Client: How does a binder grip a site that mixes nonpolar side chains such as Leu15, Pro17 and Ile72 with charged ones such as Asp16 and Arg28? My target is PurS, a bacterial subunit of phosphoribosylformylglycinamidine synthase.

The target sequence is: MARVVVDVMLKPEILDPQGQAIAGACSRLGFEGIEQVRQGKRFEVEVEGAVDEAKLADVRRLAETLLANTVIEEYSVRVED

The starting minibinder, 87 residues long, is: SKREKKFKAVLDHNVETMKELMAKEGVDKKETDKFVDKLYKANDNGDEEKVVEIIKDFIKDFEKNNGDEDVLDFLRTMRKSLKKVLQ

The predicted pose of the binder on its target:
Amino acid sequence: MARVVVDVMLKPEILDPQGQAIAGACSRLGFEGIEQVRQGKRFEVEVEGAVDEAKLADVRRLAETLLANTVIEEYSVRVED
Amino acid sequence: SKREKKFKAVLDHNVETMKELMAKEGVDKKETDKFVDKLYKANDNGDEEKVVEIIKDFIKDFEKNNGDEDVLDFLRTMRKSLKKVLQ
Repeated sequence: MARVVVDVMLKPEILDPQGQAIAGACSRLGFEGIEQVRQGKRFEVEVEGAVDEAKLADVRRLAETLLANTVIEEYSVRVED
Repeated sequence: SKREKKFKAVLDHNVETMKELMAKEGVDKKETDKFVDKLYKANDNGDEEKVVEIIKDFIKDFEKNNGDEDVLDFLRTMRKSLKKVLQ
């Protein structure tokens, strides 16, 4: 079994309301020096067998169509054994 | 259009998180559902400026009624994010 990790984040130019709410809460709770919080999604994709180029292409297509909304999000893909 | 797709994508993304946050913070589900309905009716009519106005009005009323600060921070940023798409 091999694992492919897909990290999904809002594009830098898209404001993150949930992240801003967390940053505001940090200030109210007395955490100092927290200027910004941005959240993301991590997907751990377990695949059978070795991760070859065809499998990576499949996972990238999975990310593009199901895991990220590429109008407002960006993603990265890496293999993790 | 690309702007309309981007506006809707930002709206969709944040509405789902907003509903979860409002539920967590004890906002009445009927109030949340009514607000969401207003947003999508305005967006479906192509009135993106009205979407931003509806959020502004909700913030004002929610703040006046001592609404939760985490929900207020979320809504203020959501409004800014959508307004930025219109610029």

Consultant: It has to cover the nonpolar surface while giving nearby polar groups suitable partners. Here the binder's helix 1 lies against target Leu10, Pro17, Gln18, Val71 and Ile72, while helix 4 runs from target Arg28 past Pro17 to the loop holding Glu13 and Leu15. All structures and outcomes here are computed, not measured.

Client: Each trial swaps binder residues in the running best. Should D73S+F74W be considered a gain-of-binding variant?

Consultant: No, it is predicted to lose a great deal of binding. In helix 4, Asp73 touches target Ala21 and forms a salt bridge with Arg28, while Phe74 rests on target Pro17 and Gln18. The variant has no reliable placement. Serine gives up the charge and tryptophan adds bulk, so either could be responsible.

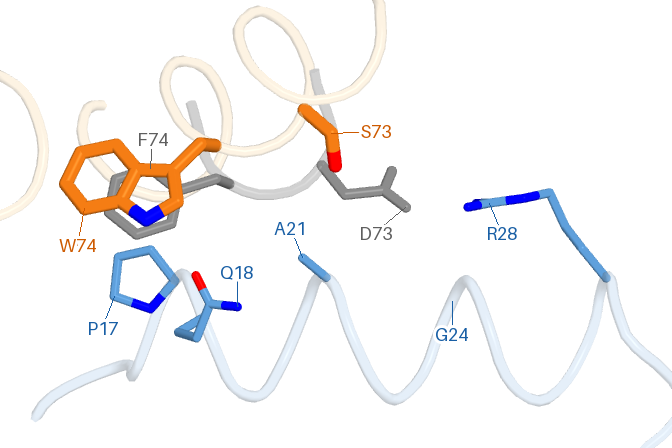
D73S+F74W near target Pro17, Gln18, Ala21 and Arg28, with old side chains gray, new ones orange and target residues blue. Each close-up shows one of several predicted models, with close polar atoms joined by dashes; the discussion ignores those that don't recur across predictions.

Client: Does H13N+S81N render the binder less effective?

Consultant: No, it is predicted to be more effective, and becomes the running best. In helix 1, Asn13 keeps histidine's contact with target Ile72 but drops Leu10. In helix 4, Asn81 touches target Leu15 as serine does and adds a hydrogen bond to its backbone. Binder Lys80 also reaches Leu15, while binder Thr17 and Met78 loosen from target Gln18 and Pro17. The new bond plausibly helps, though neither swap is tested alone.

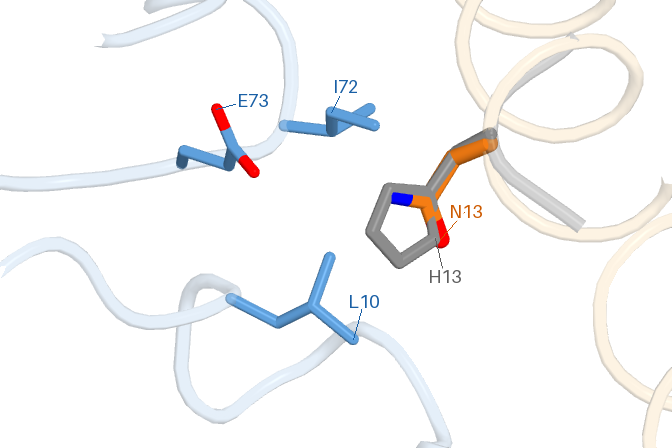
H13N beside target Leu10, Ile72 and Glu73.

Client: What do you predict for target engagement with E69S+F74E?

Consultant: Probably far weaker engagement. Glu69 in helix 4 lies against target Arg28, and Phe74 covers target Pro17 and Gln18. With both replaced, the binder's position becomes uncertain. A carboxylate is a poor partner for a proline ring, but shortening residue 69 may also hurt.

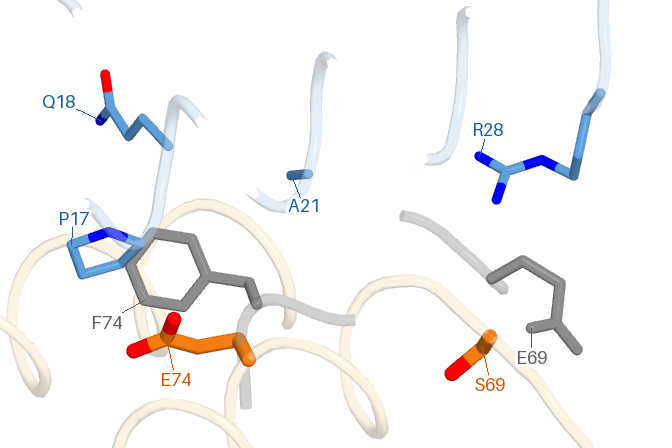
E69S+F74E near target Pro17, Gln18, Ala21 and Arg28.

Client: Does T17E count as a gain of binding?

Consultant: Yes, a gain is predicted, and it joins the running best. Thr17 in helix 1 only grazes target Gln18 and Gln39, whereas the longer glutamate hydrogen-bonds to Gln39. That bond apparently outweighs having a like charge close to target Asp16.

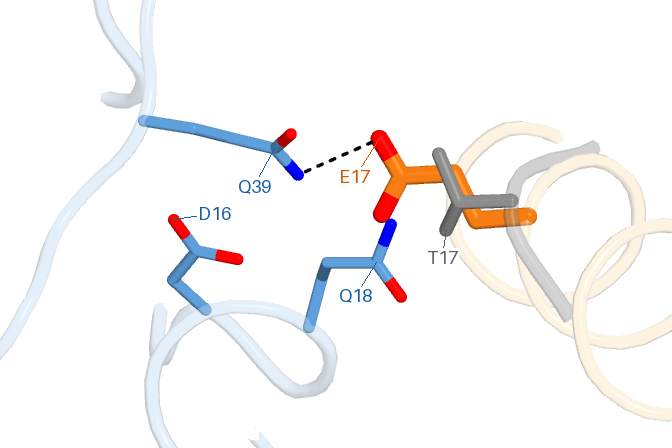
T17E among target Asp16, Gln18 and Gln39.

Client: Is the binder less effective with E17L+K84Q?

Consultant: Yes, far less effective, by prediction. Leu17 removes the like charge near target Asp16, but cannot bond to Gln39 and hardly meets it or Gln18. In helix 4, Gln84 loses lysine's hydrogen bond to the target Glu13 backbone and just brushes Glu13 and Leu15. Both losses could contribute.

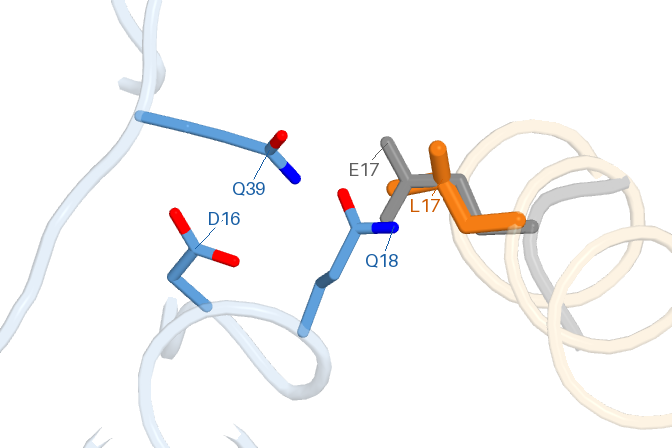
E17L among target Asp16, Gln18 and Gln39.

Client: What would L21F+D70E do to engagement?

Consultant: Probably nothing appreciable, so the running best stands. In helix 1, Phe21 settles on target Gln18 and Ala21, where leucine only skims Gln18. In helix 4, Glu70 keeps aspartate's salt bridge to target Arg28 and adds contact with Ala25. Binder Glu17 also bonds to the target Gln18 backbone. These additions leave the lack of improvement unexplained.

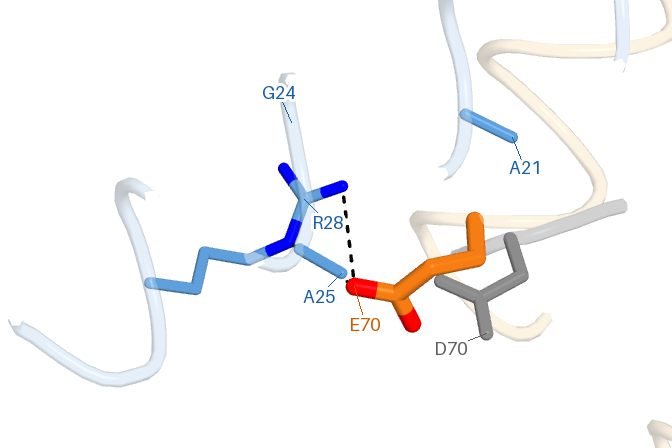
D70E near target Ala21, Ala25 and Arg28.

Client: Would you call A9L+V10W a gain-of-binding variant?

Consultant: No, a large loss is predicted. In helix 1, Ala9 sits against target Val71 and Ile72, and Val10 lightly touches target Ile14 and Ile72. The enlarged pair yields no dependable complex. Nonpolar chemistry suits these neighbors, so lack of room is a reasonable guess.

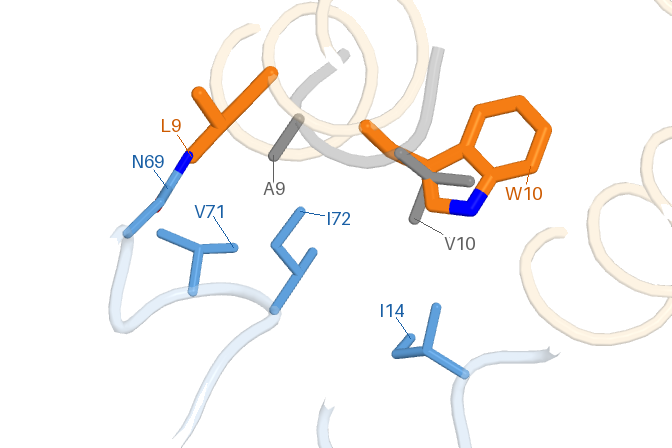
A9L+V10W laid onto the earlier design's pose, near target Ile14, Val71 and Ile72.

Client: Does T77A make the binder less effective?

Consultant: Yes, it is predicted to be less effective. Threonine and alanine at this helix 4 position both touch target Leu15, Pro17 and Gln20, so the contacts alone don't explain it. Threonine may fill the space better in this design.

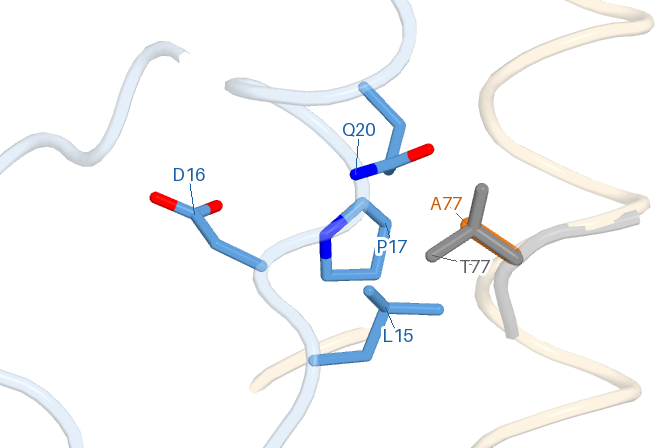
T77A beside target Leu15, Pro17 and Gln20.

Client: What is the consequence of D70Q+D73E for engagement?

Consultant: Probably no change, and the running best stays. Gln70 gives up the salt bridge to target Arg28 and touches Ala25 instead. Glu73 preserves aspartate's bridge to Arg28 and its contact with target Ala21. With binder Glu69 also nearby, the arginine may still have enough acidic company.

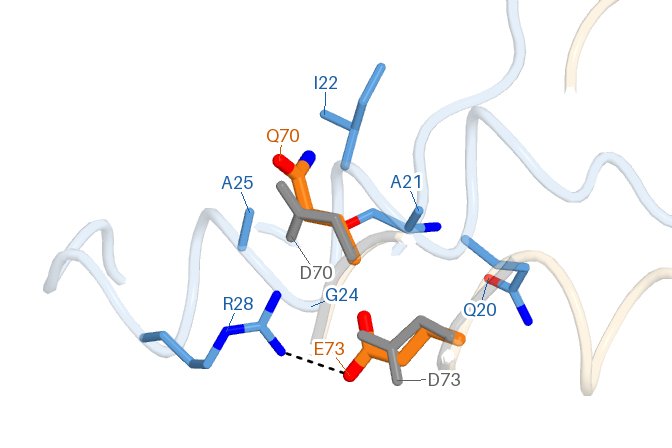
D70Q+D73E near target Ala21, Ala25 and Arg28.

Client: Should I expect a gain of binding from N81F?

Consultant: No, expect a large loss. Asn81 rests on target Leu15 and bonds to its backbone, whereas the phenylalanine variant finds no convincing fit. The ring cannot make that bond, but neither does the starting serine, which still gives a complex. Excess bulk is therefore a likely part of the problem.

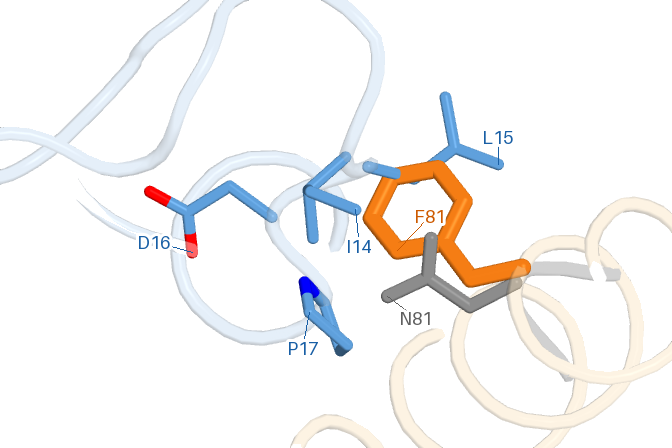
N81F laid onto the earlier design's pose, near target Ile14, Leu15, Asp16 and Pro17.

Client: Does K5L+N14Y reduce the binder's effectiveness?

Consultant: Yes, the predicted drop is large. In helix 1, Lys5 has only glancing contact with target Val71, while Asn14 sits on target Pro17. The variant cannot be placed with confidence. Tyrosine may crowd the proline, although the leucine's effect isn't separated out.

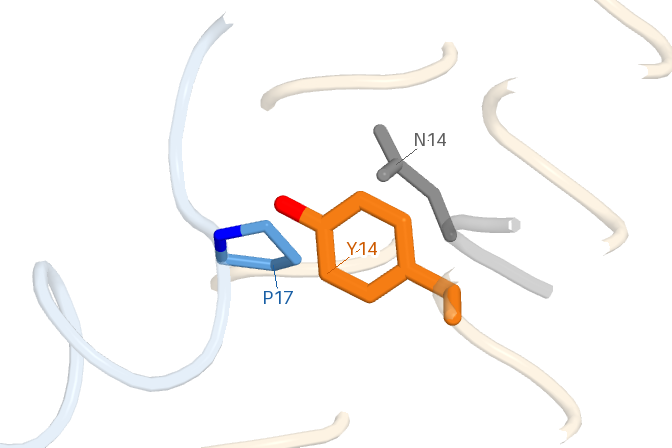
N14Y next to target Pro17.

Client: How would engagement respond to A9Y+N13Y?

Consultant: It would probably be much weaker. Ala9 and Asn13 both lie against target Ile72, with Ala9 also on Val71, and the tyrosines leave no trustworthy arrangement. As with A9L+V10W, this face of helix 1 may be too close to the target for such growth.

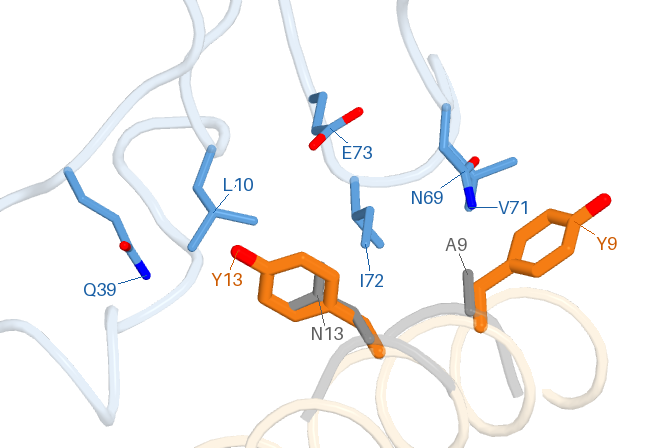
A9Y+N13Y near target Leu10, Val71 and Ile72.

Client: Is K84R a gain-of-binding swap?

Consultant: No, it is predicted to be neutral and isn't kept. Arginine retains the positive charge but trades the bond to the target Glu13 backbone for contact with Leu15. That bond seems replaceable, which casts some suspicion on E17L in the E17L+K84Q trial, though glutamine is never tested alone.

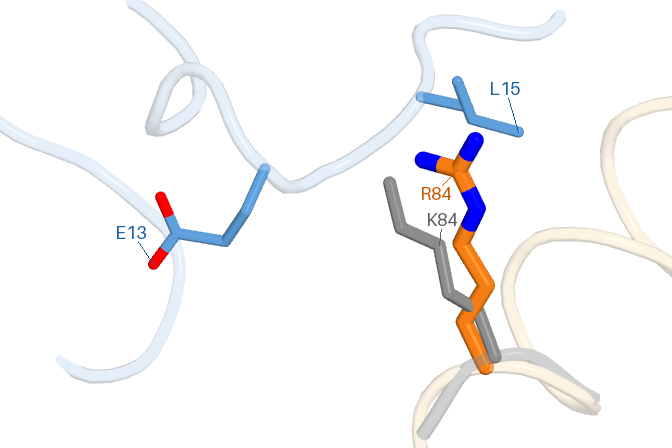
K84R beside target Glu13 and Leu15.

Client: Does V10I+M78W leave the binder less effective?

Consultant: No, it is more effective in the predictions, and becomes the running best. Ile10 remains marginal, grazing target Ile72 and losing valine's faint touch on Ile14. In helix 4, Trp78 rests on target Pro17, which methionine scarcely reaches. Aromatic rings pair well with proline, so this may explain the gain, but the isoleucine could contribute too.

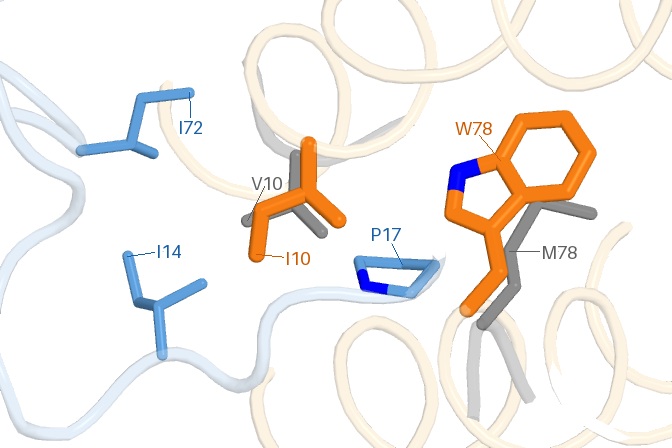
V10I+M78W near target Ile14, Pro17 and Ile72.

Client: What do you predict for engagement with N14H+K84R?

Consultant: Probably no change, so neither swap is carried forward. His14 keeps asparagine's contact with target Pro17 and adds Leu10, while Arg84 again exchanges the target Glu13 bond for contact with Leu15. Position 14 evidently tolerates a small ring.

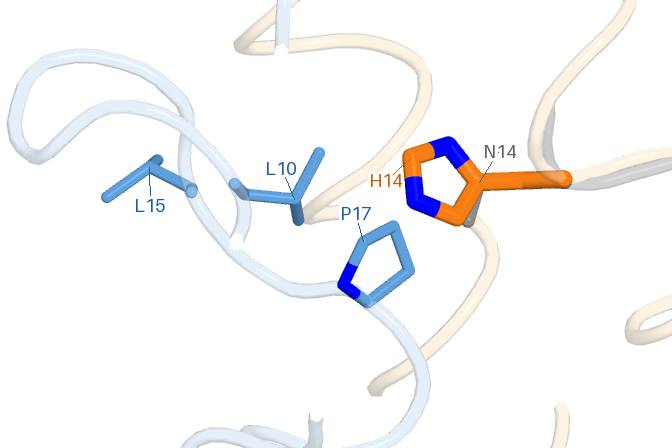
N14H near target Leu10, Leu15 and Pro17.

Client: Should K6L+T77A be considered a gain-of-binding variant?

Consultant: No, predicted binding is about the same, and the running best stands. Leu6 in helix 1 touches target Val71 as lysine does, and Ala77 still meets target Leu15, Pro17 and Gln20. Since T77A alone ranks worse in the earlier design, Leu6 or the recently added Ile10 and Trp78 may compensate. The contacts don't settle which.

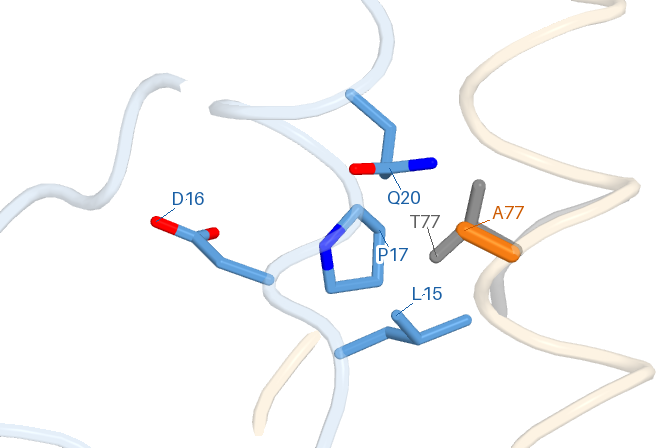
T77A beside target Leu15, Asp16, Pro17 and Gln20.

Client: Which design comes out best overall?

Consultant: The one carrying V10I+H13N+T17E+M78W+S81N. It ranks far above the start, with a confidently predicted interface.

Its sequence is: SKREKKFKAILDNNVEEMKELMAKEGVDKKETDKFVDKLYKANDNGDEEKVVEIIKDFIKDFEKNNGDEDVLDFLRTWRKNLKKVLQ

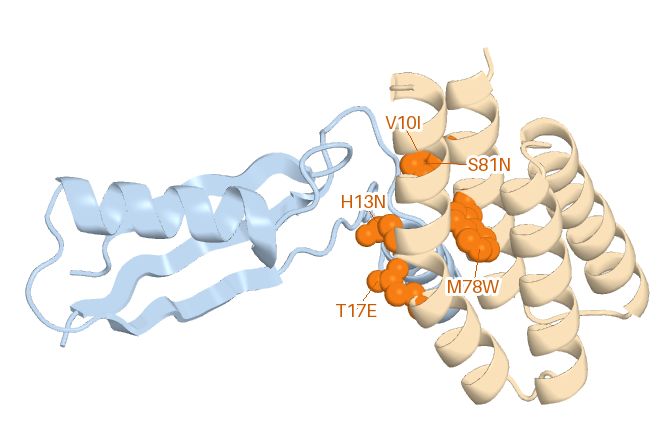
The whole final complex, with the target pale blue, the binder pale orange and side chains that differ from the start as orange spheres.

Client: So what does this target want from a binder?

Consultant: The predictions favor covering target Pro17 with binder Phe74 and Trp78, flanked by Asn14 and Thr77. They favor polar side chains that can reach a hydrogen-bond partner: Glu17 for target Gln39 and Asn81 for the target Leu15 backbone. Target Arg28 suits an acidic cluster at binder positions 69, 70 and 73, though the charge at 70 appears dispensable with glutamate at 73. Against target Val71 and Ile72, compact Ala9 and Asn13 are favored, and either lysine or arginine serves at binder position 84.

They argue against a bulky ring at 81 and caution against trimming Thr77 alone. Enlarging 9 together with 10 or 13, placing tyrosine at 14, and replacing Glu17 or Phe74 also look risky, although that evidence comes from paired swaps. Extra contact alone doesn't ensure better predicted binding, so each side chain should match both the room available and the chemistry facing it.